Biochemist: The target is a DUF1508 domain-containing protein from Streptomyces.

Target sequence: MTVTKDVDGADGGERPDTSGARCRIDVDADGAYSWRVVAQNGRVVAVSARPYGEYGHCRSAFETLCRDHAELAGAVQHTAGGNGWMWLLRDAAGGVVAVSARPYERHSTCRAAWQRFRALLTDMVEVTGSCP

Starting minibinder: QMSQDEFLDSLPGLSPATRFDLSTAFRWALVGLFASKERIKKIIKRAAKPLKKAMKDPKLKRFVKYLAKVLGFPDSEEFERLLQ

Backbone model:
């Protein structure tokens, strides 16, 4: 680890803010499940775009996202309030499966956040079997 | 100048589950994806105490009003009833 730009987690790759990301699945009082991706620093970076009626369905939807994200259609769209940008991912049927956890002030920053999220998903595929 | 994301992340008094649910509903609404109105009402009721406290702070009040508008409660009377 001789380094000019080494940071915490340099052995883990070039994306320190993506290292150690995890999927959390929570249920609300109505029994609706949702997943979220939490970065190592505890910040939520992405959330499911819909609720699910069962834990297993929610988990499976996230695992499918991890496998298939490269085939999903990404979009950066203006927020409803006009205060920024959010990214979203659509499946082949046109259904939104994931959205950014926060708005971004600039389109370019939002697009970069989307690209980082896809890198996160690639990393999480490599450890999916250890998730349970 | 606080963003809406920073507001929801920094609001004290929310359980982790309630913070997740409120933030998720808000994010969905921002891109035109809506949970049912009844589900959103239940989430707001679980967050009522911290939201009511935030309404008393002039710096936070407009963020709470914006949150309500995005969640489908532009009428402040209806929203404030939920915070009771």
């Amino acid at each position: 680890m001789t380094v000019t730009k080494d940071v915490d987690g340099a052995d883990g790759g070039e994306r320190p803010d993506t290292s150690g990301a995890r999927c959390r699945i929570d249920v609300d009082a109505d029994g609706a499940y949702s997943w979220r991706v939490v970065a190592q620093n505890g910040r939520v970076v992405a959330v499911s775009a819909r609720p699910y009626g069962e834990y297993g369905h929610c988990r499976s939807a996230f695992e499918t996202l991890c496998r298939d994200h490269a085939e999903l259609a990404g979009a950066v769209q203006h927020t409803a309030g006009g205060n920024g940008w959010m990214w979203l991912l659509r499946d082949a049927a046109g259904g939104v499966v994931a959205v950014s956890a926060r708005p971004y002030e600039r389109h370019s920053t939002c697009r970069a956040a989307w690209q980082r999220f896809r890198a996160l998903l690639t990393d999480m595929v490599e450890v999916t079997g250890s998730c349970p | 100048q606080m963003s809406q994301d920073e507001f929801l992340d920094s609001l004290p008094g929310l359980s982790p589950a309630t913070r997740f649910d409120l933030s998720t509903a808000f994010r969905w609404a921002l891109v035109g994806l809506f949970a049912s109105k009844e589900r959103i009402k239940k989430i707001i009721k679980r967050a009522a105490k911290p939201l009511k406290k935030a309404m008393k702070d002039p710096k936070l009040k407009r963020f709470v009003k914006y949150l309500a508008k995005v969640l489908g409660f532009p009428d402040s009377e209806e929203f404030e009833r939920l915070l009771q």

Structural biologist: Every structure and outcome here is a model's prediction, plausible but not verified by measurement.

Biochemist: The first round changes the binder's tryptophan 28 to arginine. What happens?

Structural biologist: That is predicted to be helpful, and it becomes the reference, the best design so far. From the binder's second helix, tryptophan lies against the target's strand from Ser48 to Pro51 and hydrogen-bonds to the Ser48 backbone. Arginine gives up Pro51 but adds hydrogen bonds to the Ser34 and Ser48 side chains and the Ala49 and Arg50 backbone. Its long reach and multiple donors probably suit this cluster of oxygens.

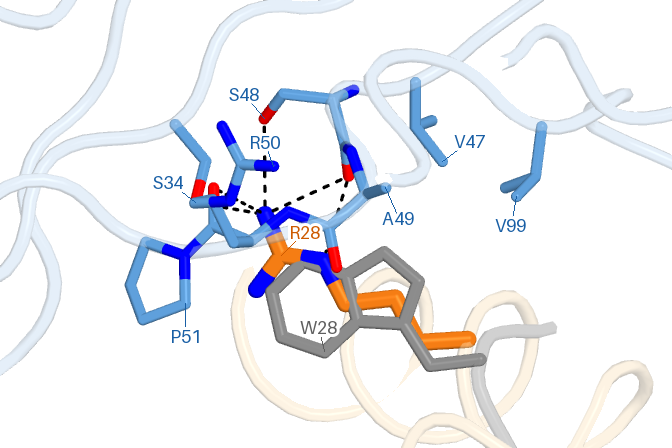
Tryptophan 28 to arginine near the target's Ser34 and Ser48 to Pro51, with the old side chain gray, the new one orange and target residues blue. These views use one predicted model apiece and draw its polar contacts as dashes; the text goes by what most predictions agree on, which may be fewer bonds.

Biochemist: What about aspartate 21 to leucine, in the same helix?

Structural biologist: The change is predicted to be harmful, so we keep the reference. Aspartate sits close to the target's Asp28, where the like charges should repel. Leucine removes that repulsion and still touches Asp28, but a bulky hydrocarbon may be a poor neighbor for a carboxylate that needs water around it.

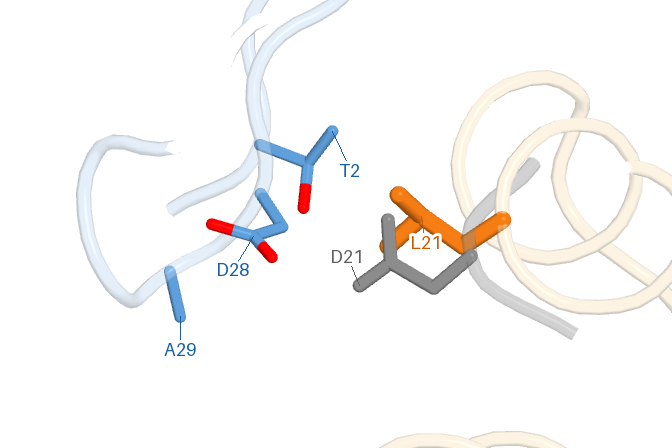
Aspartate 21 to leucine, with the target's Asp28 and Ala29.

Biochemist: And glutamine 4 to phenylalanine, in the first helix?

Structural biologist: It is predicted to be severely damaging and is discarded. Glutamine hydrogen-bonds to the backbone of the target's Ala101, which a phenylalanine side chain cannot do. The variant has no reliable placement on the target, so I can't say whether the missing bond or the added bulk is responsible.

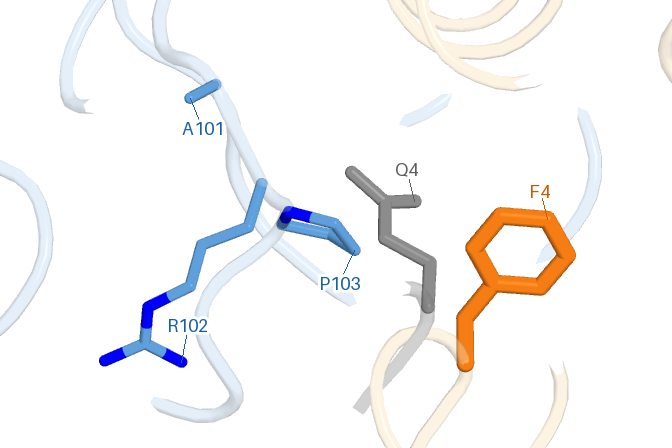
Glutamine 4 to phenylalanine, with the target's Ala101, Arg102 and Pro103.

Biochemist: Back in the second helix, how does arginine 27 to threonine fare?

Structural biologist: Threonine is predicted to be highly advantageous and enters the reference. Arginine rests against the target's Val44, Val47 and Ala101 and hydrogen-bonds to the Ala101 backbone. Threonine keeps all of that except Val44. With no contact gained, my inference is that a compact, neutral residue fits this largely nonpolar spot better than a long, charged one.

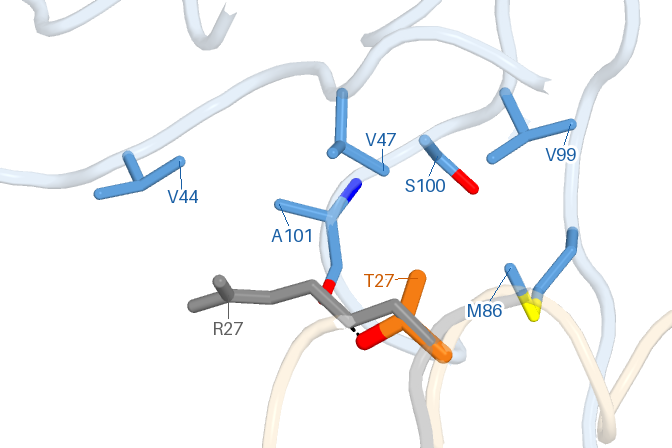
Arginine 27 to threonine, with the target's Val44, Val47 and Ala101.

Biochemist: Suppose the binder's aspartate 5 becomes glutamate.

Structural biologist: That is predicted to be harmless, without any gain, and the reference stands. In the starting design, this first-helix aspartate forms a salt bridge with the target's Arg102, but in the reference it has no persistent partner. The longer glutamate finds none either.

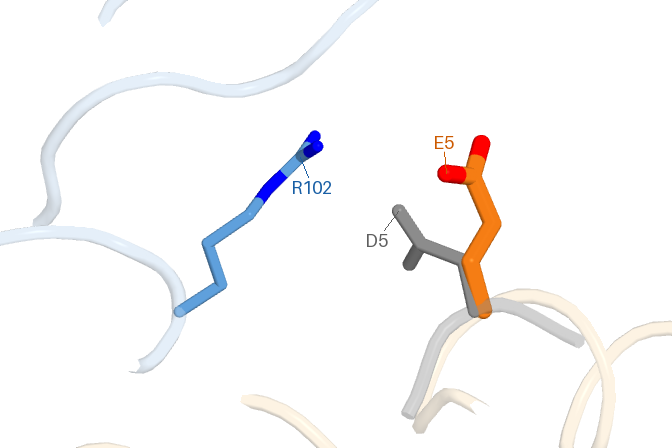
Aspartate 5 to glutamate, with the target's Arg102.

Biochemist: What does arginine 81 to lysine do, in the binder's fifth helix?

Structural biologist: It is predicted to be tolerated but no better, so arginine stays. Neither residue keeps hold of the target, and the positive charge is conserved. The binder's Thr27 loses its contact with the target's Val47, apparently at no cost.

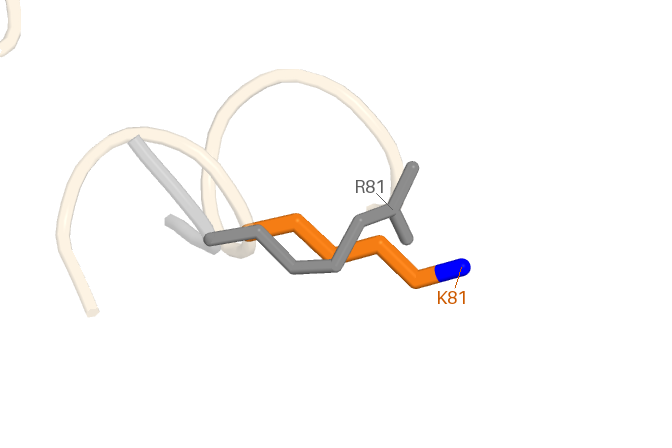
Arginine 81 to lysine, with no target residue near enough to draw.

Biochemist: How about aspartate 5 to asparagine?

Structural biologist: This round is predicted to be neutral, and the change is not kept. Asparagine makes no lasting contact either, and the binder's Thr27 again loses the target's Val47. Since neither lengthening this side chain nor removing its charge matters, it probably contributes little to the reference's interface.

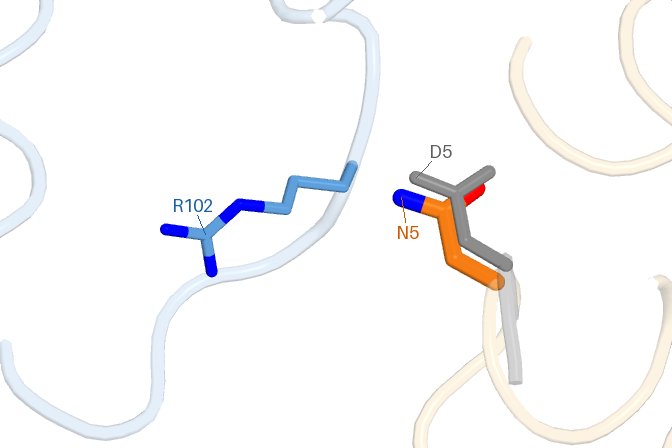
Aspartate 5 to asparagine, with the target's Arg102.

Biochemist: In the second helix, what comes of valine 31 to asparagine?

Structural biologist: Asparagine there is predicted to be very harmful, and we retain valine. Valine nestles among the target's Gln77, Met86, Leu88 and Val99, a mostly hydrophobic patch. Asparagine touches only Met86 and Val99. Its amide probably has to shed water without finding hydrogen bonds to compensate.

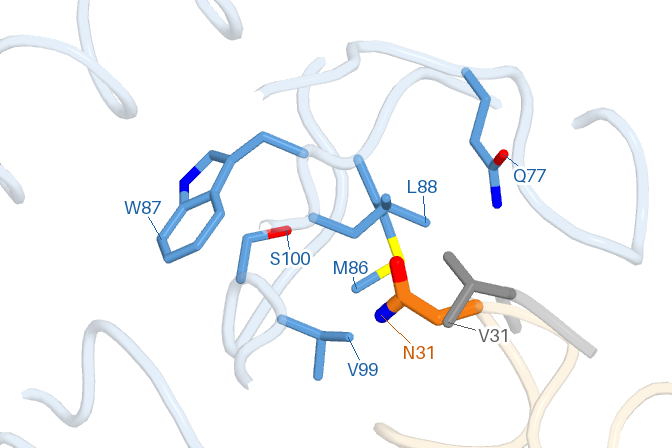
Valine 31 to asparagine, with the target's Gln77, Met86, Leu88 and Val99.

Biochemist: And if aspartate 21 goes to alanine?

Structural biologist: This is predicted to be advantageous, giving a new reference. The like-charge pairing with the target's Asp28 disappears, and alanine only grazes that residue. Elsewhere, the binder's Phe20 gains contact with the target's Ser34 and its Arg46 forms a salt bridge with the target's Asp30, though its Val31 loses the target's Leu88. Leucine also removed the charge yet did worse, so the position seems to need something small as well as uncharged.

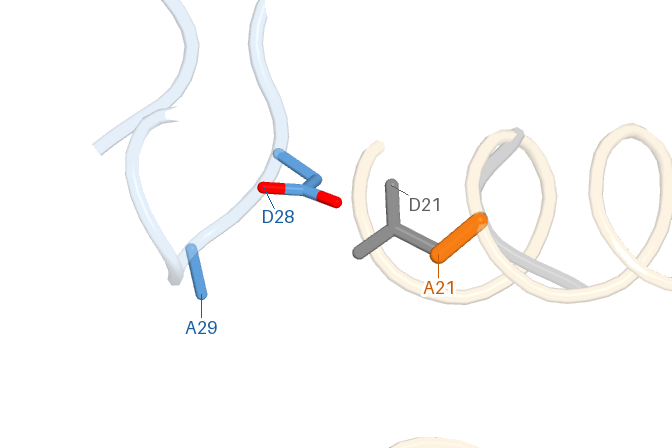
Aspartate 21 to alanine, with the target's Asp28 and Ala29.

Biochemist: What happens with leucine 30 to tyrosine, also in the second helix?

Structural biologist: The swap is predicted to be tolerated, with no real benefit, so leucine remains. Both residues lie against the target's Thr79, Met86 and Pro103, and both form a main-chain hydrogen bond with its Ala80. A few neighboring contacts rearrange, but the ring seems to do the same job as leucine, and the main-chain bond needs no particular side chain.

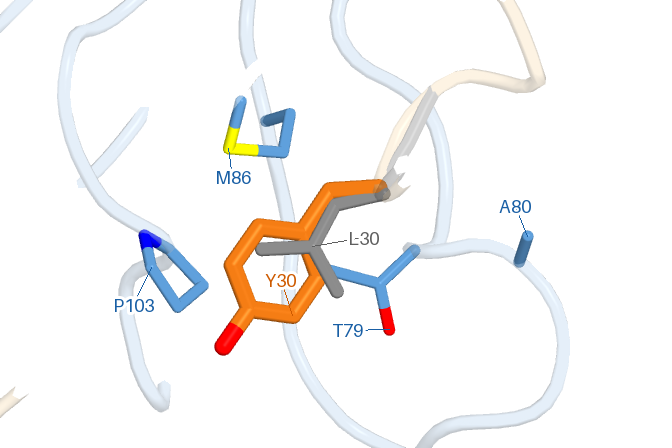
Leucine 30 to tyrosine, with the target's Thr79, Ala80, Met86 and Pro103.

Biochemist: Next door, what about alanine 29 to valine?

Structural biologist: It is predicted to be damaging, and the reference is unchanged. Either residue just brushes the target's Ala80, and the binder's Val31 even gains a backbone hydrogen bond to the target's Gln77, so the contacts don't explain the loss. Valine branches close to the backbone and generally suits helices less than alanine, which may contribute.

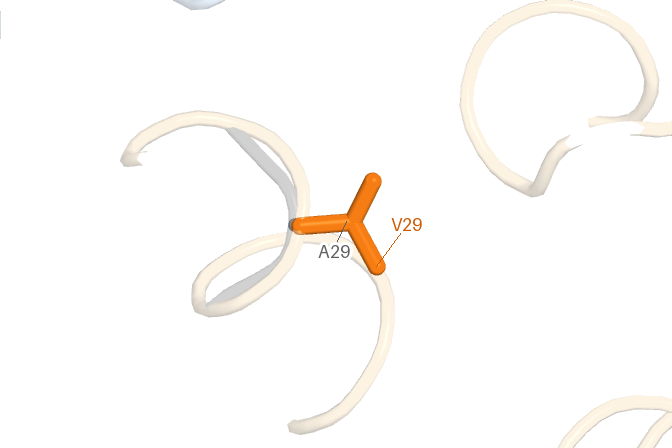
Alanine 29 to valine, with no target residue near enough to draw.

Biochemist: How does the binder's arginine 28 to serine come out?

Structural biologist: Serine is predicted to be very damaging, so it is dropped. Arginine's hydrogen bonds to the target's Ser34 and Ser48 to Arg50 all vanish, leaving only a glancing touch on Ser48 and Ala49. The binder's Val31 trades the target's Val99 for Leu88, and its Leu33 loses the target's Ala49. Serine can donate a hydrogen bond, but looks too short to deliver it here.

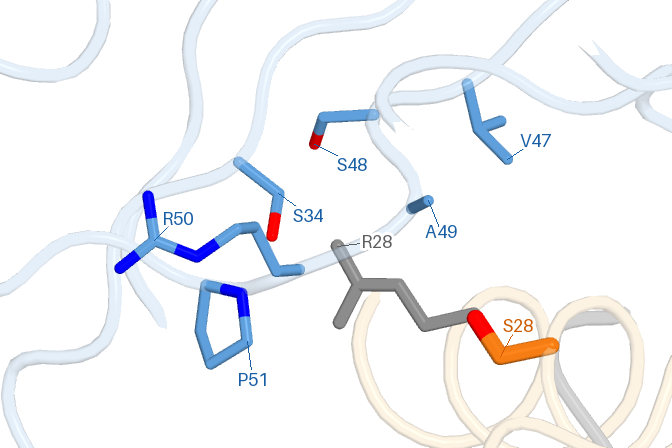
Arginine 28 to serine, with the target's Ser34, Ser48, Ala49 and Arg50.

Biochemist: And threonine 27 to phenylalanine?

Structural biologist: That change is predicted to be strongly harmful, and threonine stays. Phenylalanine still touches the target's Ala101 but loses the hydrogen bond to its backbone, while the binder's Leu30 comes away from the target's Pro103. Both large residues seen here do much worse than threonine, suggesting a tight space that rewards a small donor.

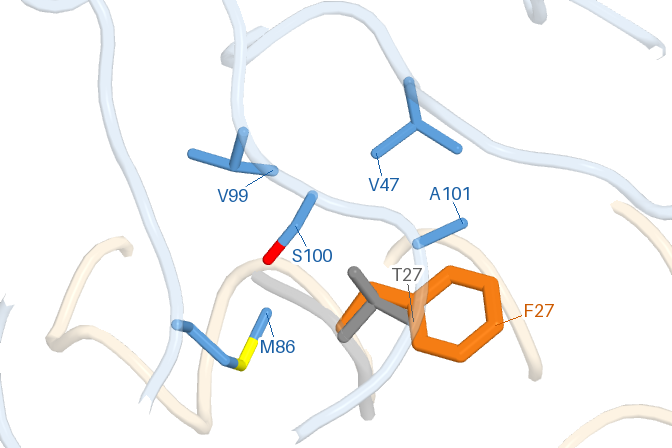
Threonine 27 to phenylalanine, with the target's Val47, Val99 and Ala101.

Biochemist: What does arginine 28 to isoleucine give?

Structural biologist: The result is predicted to be severely harmful, and the reference holds. No dependable arrangement of the complex emerges, so there are no new contacts to read. Isoleucine's side chain has no donors, and presumably cannot replace arginine's bonds to the target's serines and strand backbone.

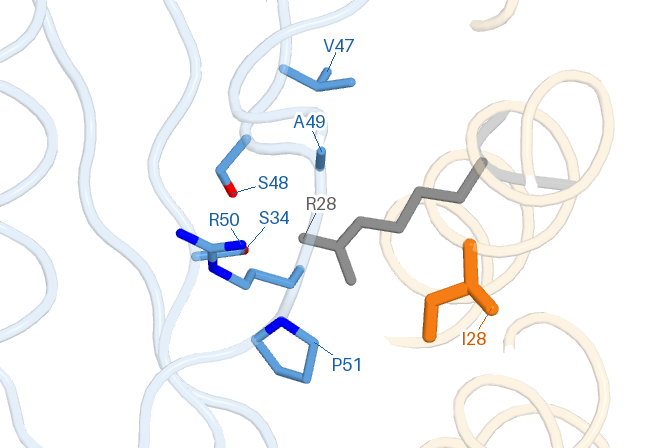
Arginine 28 to isoleucine, with the target's Ser34, Ser48, Ala49 and Arg50.

Biochemist: And arginine 28 to tyrosine?

Structural biologist: Tyrosine is predicted to be highly damaging, so arginine remains. It lies along the target's Ser48 to Arg50 and hydrogen-bonds to the Ser48 and Arg50 backbone, and the binder's Val31 gains a backbone bond to the target's Gln77. However, the bonds to the Ser34 and Ser48 side chains and the Ala49 backbone are gone. Like tryptophan, it covers the strand but apparently cannot match arginine's network.

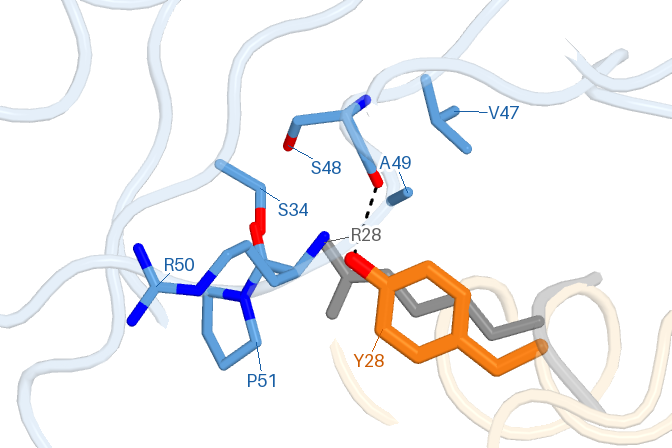
Arginine 28 to tyrosine, with the target's Ser34, Ser48, Ala49 and Arg50.

Biochemist: What about valine 31 to leucine?

Structural biologist: Leucine is predicted to be helpful and is carried forward. In the current reference, valine reaches only the target's Met86 and Val99, and leucine adds Gln77 and Leu88. The binder's Ala21 and Thr24 also settle against the target's Asp28 and Val47, respectively, while its Leu33 loses the target's Ala49. The longer hydrocarbon probably fills the hydrophobic patch more completely.

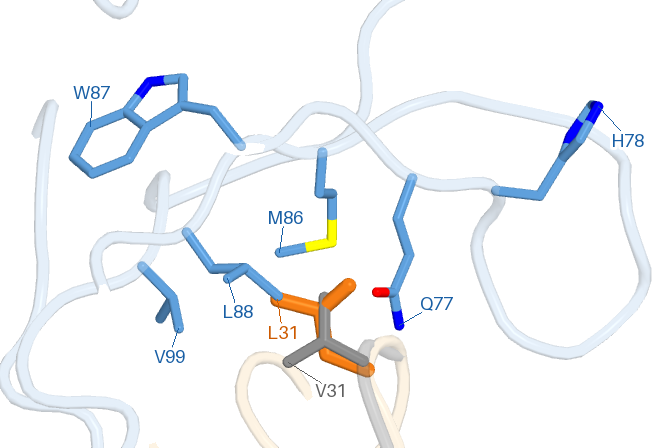
Valine 31 to leucine, with the target's Gln77, Met86, Leu88 and Val99.

Biochemist: Which design is best overall?

Structural biologist: The one combining tryptophan 28 to arginine, arginine 27 to threonine, aspartate 21 to alanine and valine 31 to leucine. It is predicted to be far better than the start, and its interface is modelled with confidence.

Final sequence: QMSQDEFLDSLPGLSPATRFALSTAFTRALLGLFASKERIKKIIKRAAKPLKKAMKDPKLKRFVKYLAKVLGFPDSEEFERLLQ

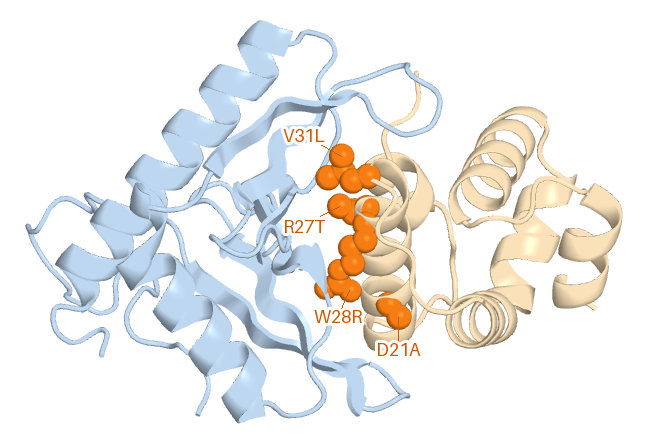
The final complex, with the target pale blue, the binder pale orange and side chains that differ from the start as orange spheres.

Biochemist: So what does this target want from a binder?

Structural biologist: The predictions favor an interface carried mainly by the binder's second helix. They favor arginine at 28, bonding to the target's Ser34 and Ser48 to Arg50, and compact threonine at 27, bonding to the target's Ala101 backbone. Leucine at 31 suits the target's patch of Met86, Leu88 and Val99, while leucine or tyrosine serves at 30. Position 21 does best small and uncharged.

The binder's Phe20 also lies across the target's Asp26 to Asp28, Ser34 and Arg36, and its Leu33 touches the target's Val96. From the third helix, Arg39 pairs with the target's Asp28 and Asp30, and Arg46 with Asp30. None of these four is varied, so their importance is inferred from contacts alone.

Binder positions 5 and 81 accept conservative changes. The predictions argue against negative charge or bulk at 21, large residues at 27, short, purely hydrophobic or aromatic replacements for arginine at 28, a polar amide at 31, valine at 29 and phenylalanine at 4.